Interviewer: The target is a bacterial toxin, with this sequence: MPPPKIYNWNADKNQLLLKERGISFERIVFEISLGNELDVVLHPNQEKYPGQMISMVEVDGYICAVPFVETDSEIFLKTIIPSRKATKTYRSKS

The starting binder is a nanobody, numbered sequentially along its chain: QVQLVESGGGLVQAGGSLRLSCAASGRTSNIIYMAWFRQAPGKEREFVAAVESDGGTVYADSVKGRFTISRDNAKNTVFLQMNSLKPEDTAVYYCAAMVLRSSGGRESLELYWGQGTQVTVSS

Designer: Every structure and effect discussed here comes from a computer prediction, and none has been confirmed by experiment.

Interviewer: The starting design is our template, meaning the best so far. Y33H and R106A change the binder's Y33 in CDR1, which rests against target F30, and its R106 in CDR3, which meets target F76. This variant and the template should bind about equally: true or false?

Designer: False; it is predicted to bind worse, so the template stays. No reliable pose emerges. Both replacements are smaller and may cover those aromatic rings less well, but their effects can't be separated.

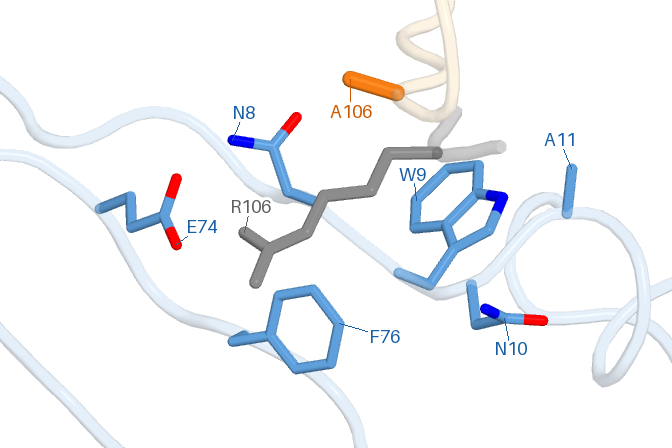
R106A near target N8, E74 and F76, with the old side chain gray, the new one orange and target residues blue. In every panel, a dashed line is a polar contact in that particular model; the text counts only contacts that most of the models share.

Interviewer: The binder's E107 in CDR3 pairs its backbone with target W9, hydrogen-bonds to W9 and N14, and lies against W9 and A11, near the like-charged E26. Can E107R be regarded as beneficial?

Designer: No, it is predicted to be detrimental and is dropped. The complex can't be placed with confidence. Arginine might seem a good partner for E26, but it is probably too long to reproduce glutamate's hydrogen bonds.

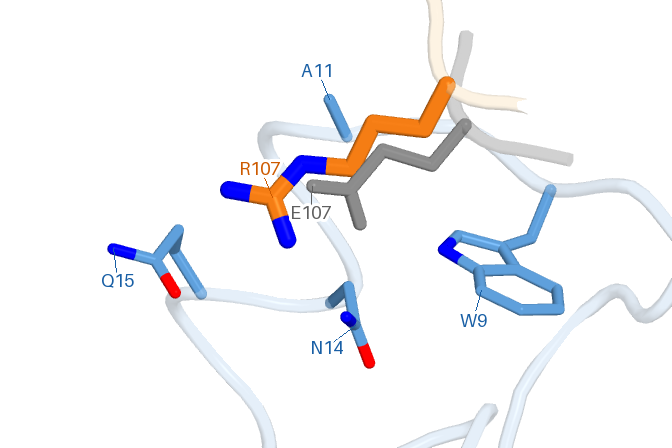
E107R overlaid on the template's pose, near target W9, A11 and N14.

Interviewer: The binder's G105, also in CDR3, makes a backbone hydrogen bond with target A11. Any binding penalty from G105Q?

Designer: None; it's a predicted bonus, and this variant becomes the template. The backbone bond persists and nothing new is touched, so the contacts don't explain the gain. Replacing a flexible glycine may steady the loop.

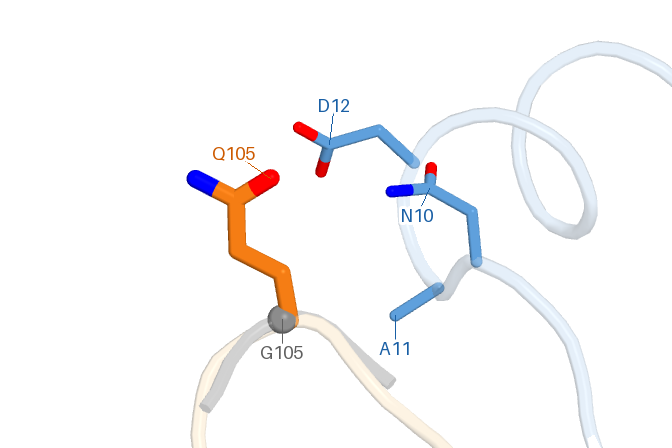
G105Q beside target N10, A11 and D12.

Interviewer: Q105N changes that position again, and S108M replaces a CDR3 serine touching target N8. Does the pair reduce the binder's affinity?

Designer: No, predicted affinity increases, and both mutations enter the template. N105 keeps the backbone bond to A11, and M108 still meets N8. Methionine may cover more of that target strand than serine, though neither mutation can be credited alone.

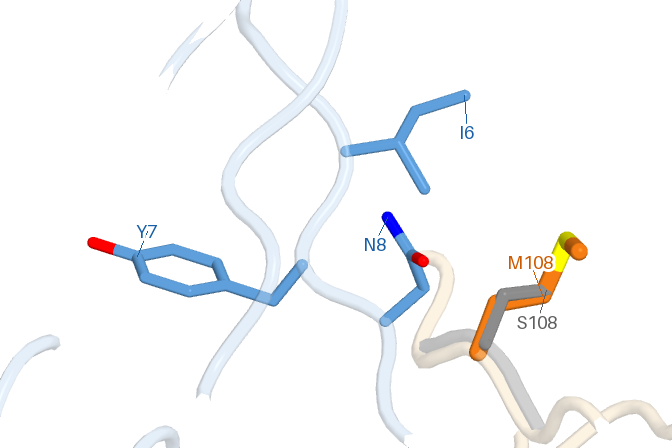
S108M beside target I6, Y7 and N8.

Interviewer: E107Q returns to the binder glutamate that bonds to target W9 and N14 and sits near E26. In deciding what to keep, should we expect worse binding than the template's?

Designer: No, it should bind better, and it becomes the template. Glutamine keeps the hydrogen bonds and the contact with W9 and A11. It has nearly glutamate's shape without the charge, so relief of repulsion from E26 is the likely reason.

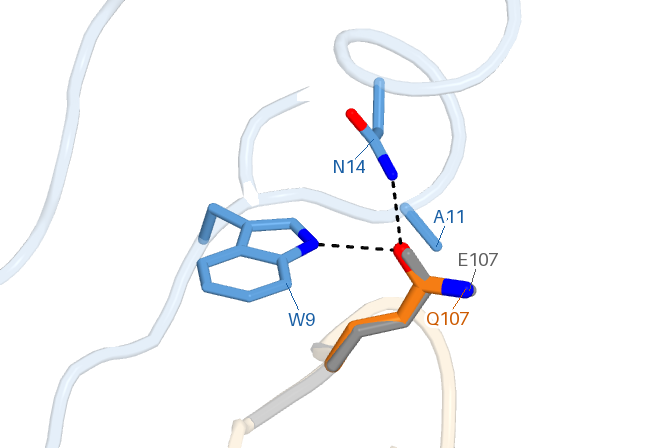
E107Q among target W9, A11 and N14.

Interviewer: The binder's L100 in CDR3 leans on target W9. Its R106 now lies along target N8, hydrogen-bonds to it and forms a salt bridge with E74. Does L100I with R106K improve binding, or is it a liability?

Designer: It's a large predicted liability, with no dependable pose, so the template stands. Both swaps look conservative, yet isoleucine branches closer to the backbone, and lysine lacks arginine's flat, hydrogen-bonding head. Either difference could matter.

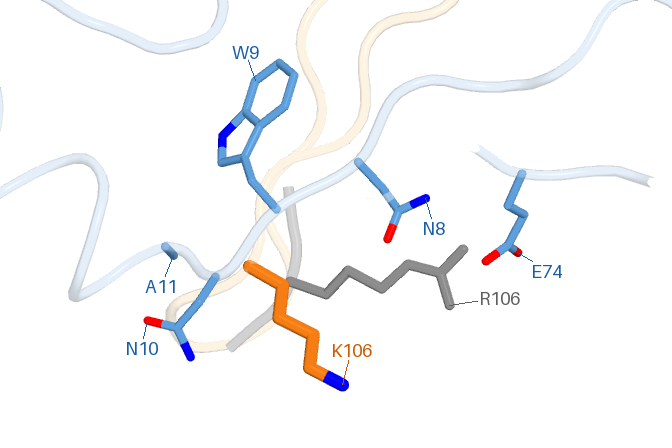
R106K overlaid on the template's pose, near target N8, N10 and E74.

Interviewer: The binder's Q107 bonds to target W9 and N14, while its M108 now covers I6 as well as N8. A variant with Q107S and M108S should bind about as well as the template: true or false?

Designer: False; it is predicted to bind far worse and is discarded. Its position on the target is uncertain. Serine is probably too short to replace glutamine's hydrogen bonds or methionine's nonpolar surface, and this variant gives up both at once.

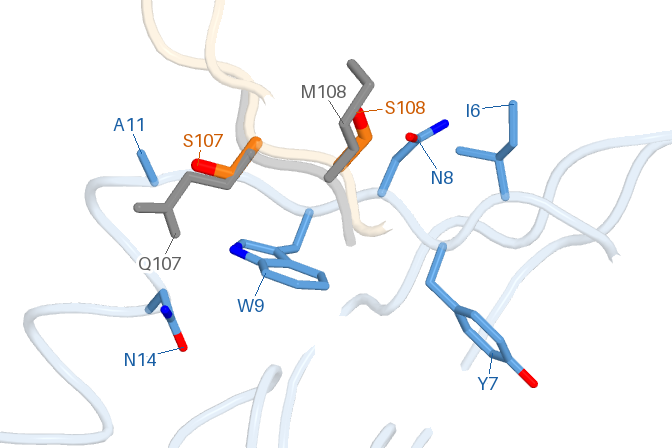
Q107S and M108S with target I6, N8, W9, A11 and N14.

Interviewer: Can Y33R, replacing the binder tyrosine that rests against target F30, be regarded as beneficial?

Designer: No, the prediction is that it's detrimental, so tyrosine stays. Arginine still touches F30, so the loss isn't a simple missing contact. A broad aromatic ring probably fits that helix face better than a flexible, charged chain.

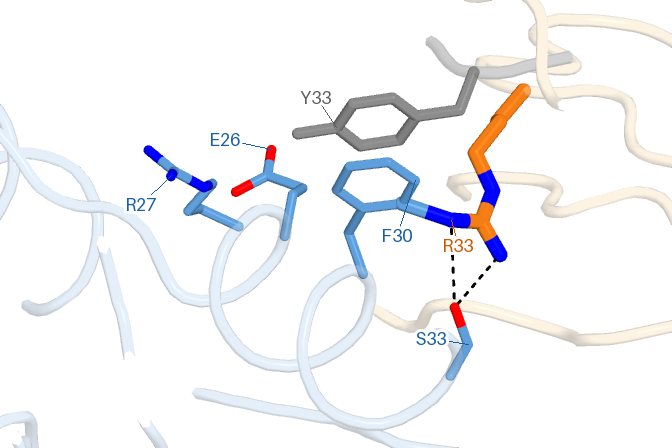
Y33R near target E26, R27, F30 and S33.

Interviewer: Y33L changes the same neighbor of F30. It comes with L109R in CDR3, where the binder's leucine pairs its backbone with target Y7 and nestles against W9 and V29. Any binding penalty?

Designer: Yes, a large predicted penalty, and neither mutation is kept. There is no trustworthy pose to inspect. Putting a charge between the nonpolar W9 and V29 is plausibly costly, and losing the ring at 33 may add to that.

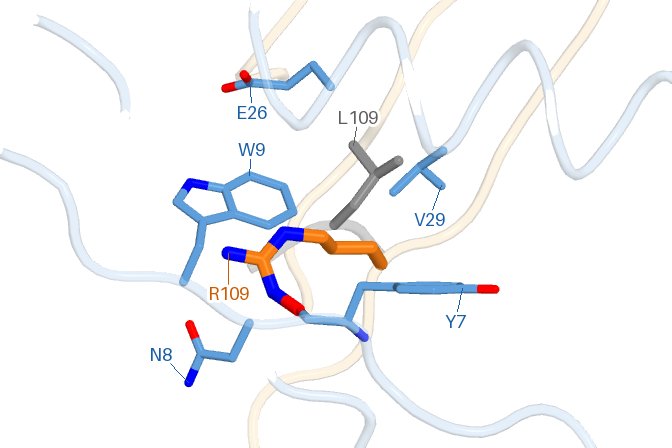
L109R near target Y7, W9, E26 and V29.

Interviewer: R106I replaces the binder's link to target N8 and E74, and L109G changes the leucine against W9 and V29. Do they reduce affinity?

Designer: Yes, predicted affinity falls sharply, and the template is unchanged. I106 touches N8 and F76 but loses the hydrogen bond and salt bridge, while G109 keeps only its backbone bond to Y7.

The binder also shifts. Its F47, A50 and L100 leave target L34, F30 and W9 respectively, while its Y33 reaches E26 and its F37 meets F30 and L34. Backbone pairing alone seems insufficient to hold the original pose.

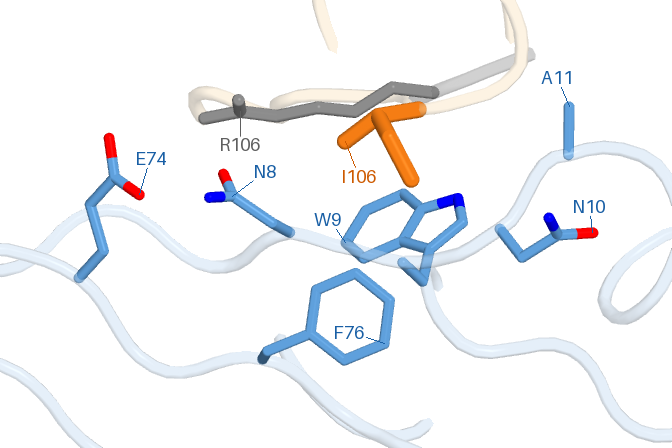
R106I near target N8, E74 and F76.

Interviewer: L109M alters that same leucine beside W9 and V29, and L111I alters a CDR3 residue with no consistent target contact. Should we expect this variant to bind worse than the template?

Designer: No, it should bind better, and it takes over as the template. M109 retains the bond to Y7 and the contacts with W9 and V29, and also reaches E26. I111 just grazes target S33. A longer, flexible nonpolar chain may fill the space at 109 better, although I111 could contribute too.

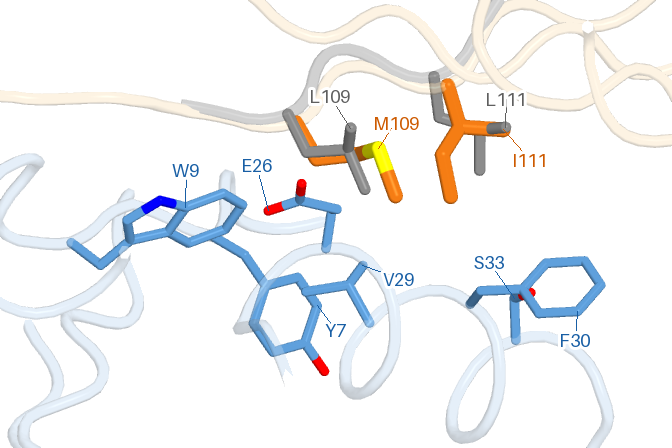
L109M and L111I with target Y7, W9, E26, V29 and S33.

Interviewer: The binder's N105 now bonds to the backbones of target A11 and D12, and its Q107 still bonds to W9 and N14. Does N105G with Q107S improve binding, or is it a liability?

Designer: It's a major liability in the prediction, and the variant is set aside. The backbone pairing with A11 and W9 survives, and the binder's L100 gains contact with E26. However, the bond to D12 goes, as do the side-chain bonds from 107 and its contact with A11. Those losses probably loosen the loop.

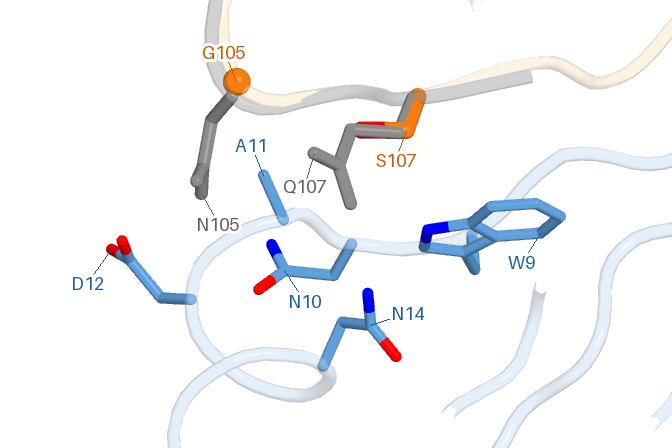
N105G and Q107S near target W9, A11, D12 and N14.

Interviewer: Q107M alone replaces that glutamine between target W9, A11 and N14. This variant and the template should bind about equally: true or false?

Designer: False; predicted binding is worse, so Q107 stays. Methionine keeps the backbone pairing and still lies against W9 and A11, and L100 again reaches E26. The side-chain hydrogen bonds to W9 and N14 disappear, which suggests that filling the space isn't enough here.

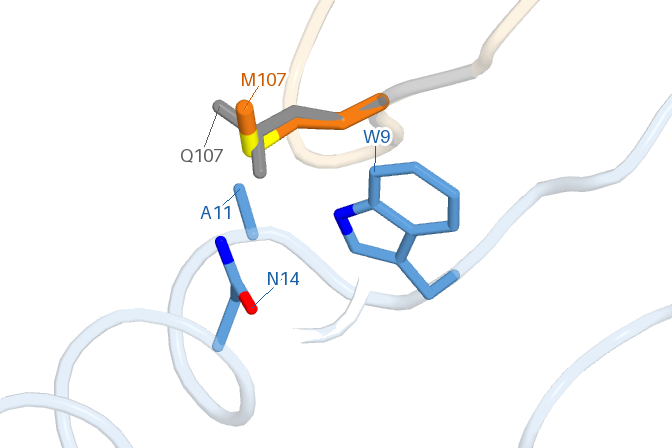
Q107M among target W9, A11 and N14.

Interviewer: The binder's L100 leans on target W9, and its I111 brushes S33. Can L100E with I111N be regarded as beneficial?

Designer: No, the pair is predicted to be strongly detrimental and isn't kept. E100 loses W9 and sits against the target's E26, bringing negative charges together. N111 only skims P4 and S33, and the binder's A50 and V58 in CDR2 lose F30. Repulsion and lost nonpolar contact are plausible causes, though I111N may share the blame.

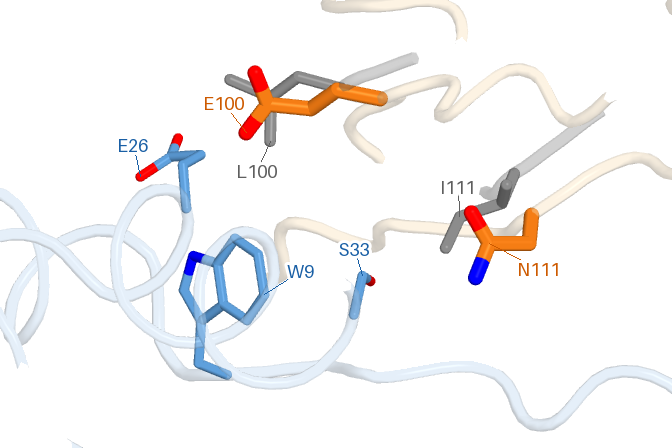
L100E and I111N near target W9, E26 and S33.

Interviewer: Y33Q and L100Q put glutamine at the binder positions touching target F30 and W9. Any binding penalty?

Designer: Yes, a heavy one is predicted, and the template holds. No convincing pose is found. Both target rings probably prefer nonpolar or aromatic neighbors to an amide, but the pair doesn't reveal which matters more.

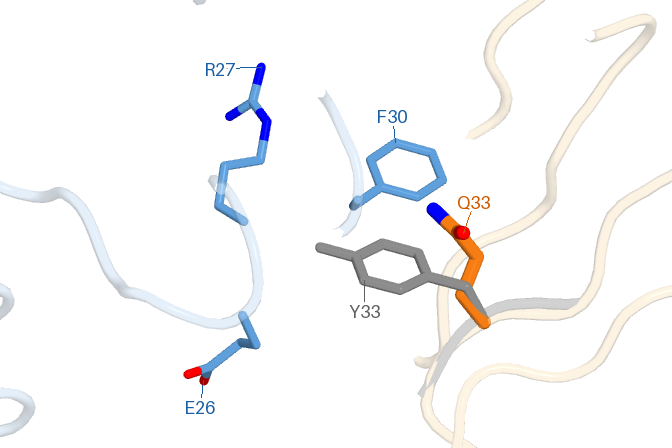
Y33Q overlaid on the template's pose, near target E26, R27 and F30.

Interviewer: L100K changes the binder leucine against target W9, and Q107I changes the glutamine bonded to W9 and N14. Do they reduce affinity?

Designer: Yes, predicted affinity drops greatly, so neither is adopted. The pose is again unresolved. Isoleucine cannot make glutamine's side-chain hydrogen bonds, and lysine brings a charge to a nonpolar contact. Any attraction to E26 apparently fails to compensate.

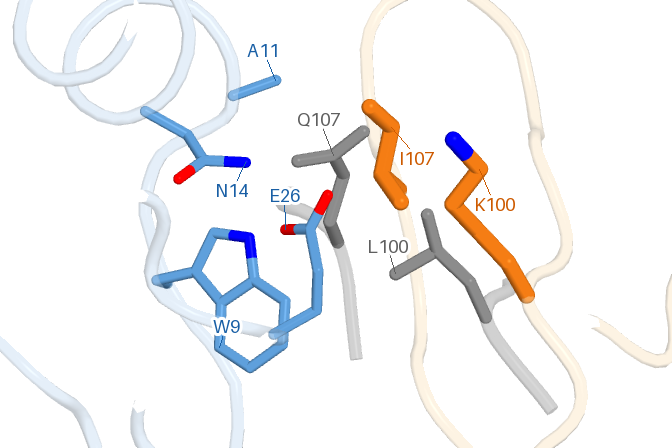
L100K and Q107I overlaid on the template's pose, near target W9, A11, N14 and E26.

Interviewer: Which design comes out best overall?

Designer: The one carrying G105N, E107Q, S108M, L109M and L111I. It is predicted to bind far better than the start, with moderate confidence in the modelled interface. Its sequence is: QVQLVESGGGLVQAGGSLRLSCAASGRTSNIIYMAWFRQAPGKEREFVAAVESDGGTVYADSVKGRFTISRDNAKNTVFLQMNSLKPEDTAVYYCAAMVLRSSGNRQMMEIYWGQGTQVTVSS

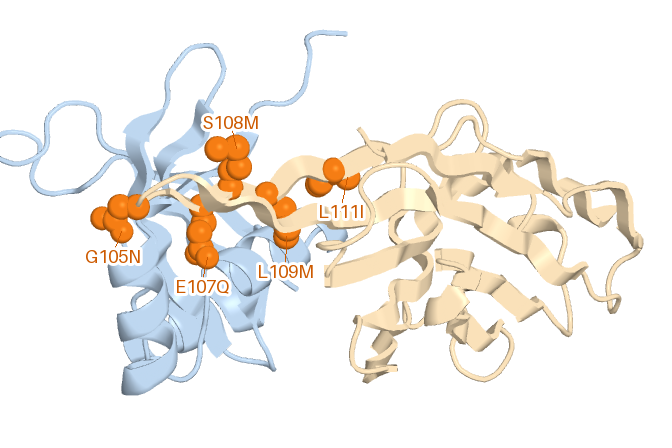
The final complex, with the target pale blue, the binder pale orange and side chains that differ from the start as orange spheres.

Interviewer: What does this target want from a binder?

Designer: The predictions favor a CDR3 whose backbone pairs with target Y7, W9 and A11 through binder positions 109, 107 and 105. The clearest side-chain preference is glutamine at 107, which is neutral and bonds to W9 and N14. Glycine at 105 fares worse than glutamine, and the best design uses asparagine there to reach D12.

Paired mutations suggest, less certainly, arginine at 106 along target N8 and F76, methionine at 108 over I6 and N8, methionine at 109 against W9 and V29, and leucine at 100 against W9. On the target helix, the predictions favor tyrosine at binder position 33 against F30, with the binder's A50, V58 and M98 also around that ring and its F47 against L34.

They argue against negative charge near target E26, polar or charged replacements at binder positions 33 and 100, arginine or glycine at 109, and any side chain at 107 that gives up the hydrogen bonds to W9 and N14.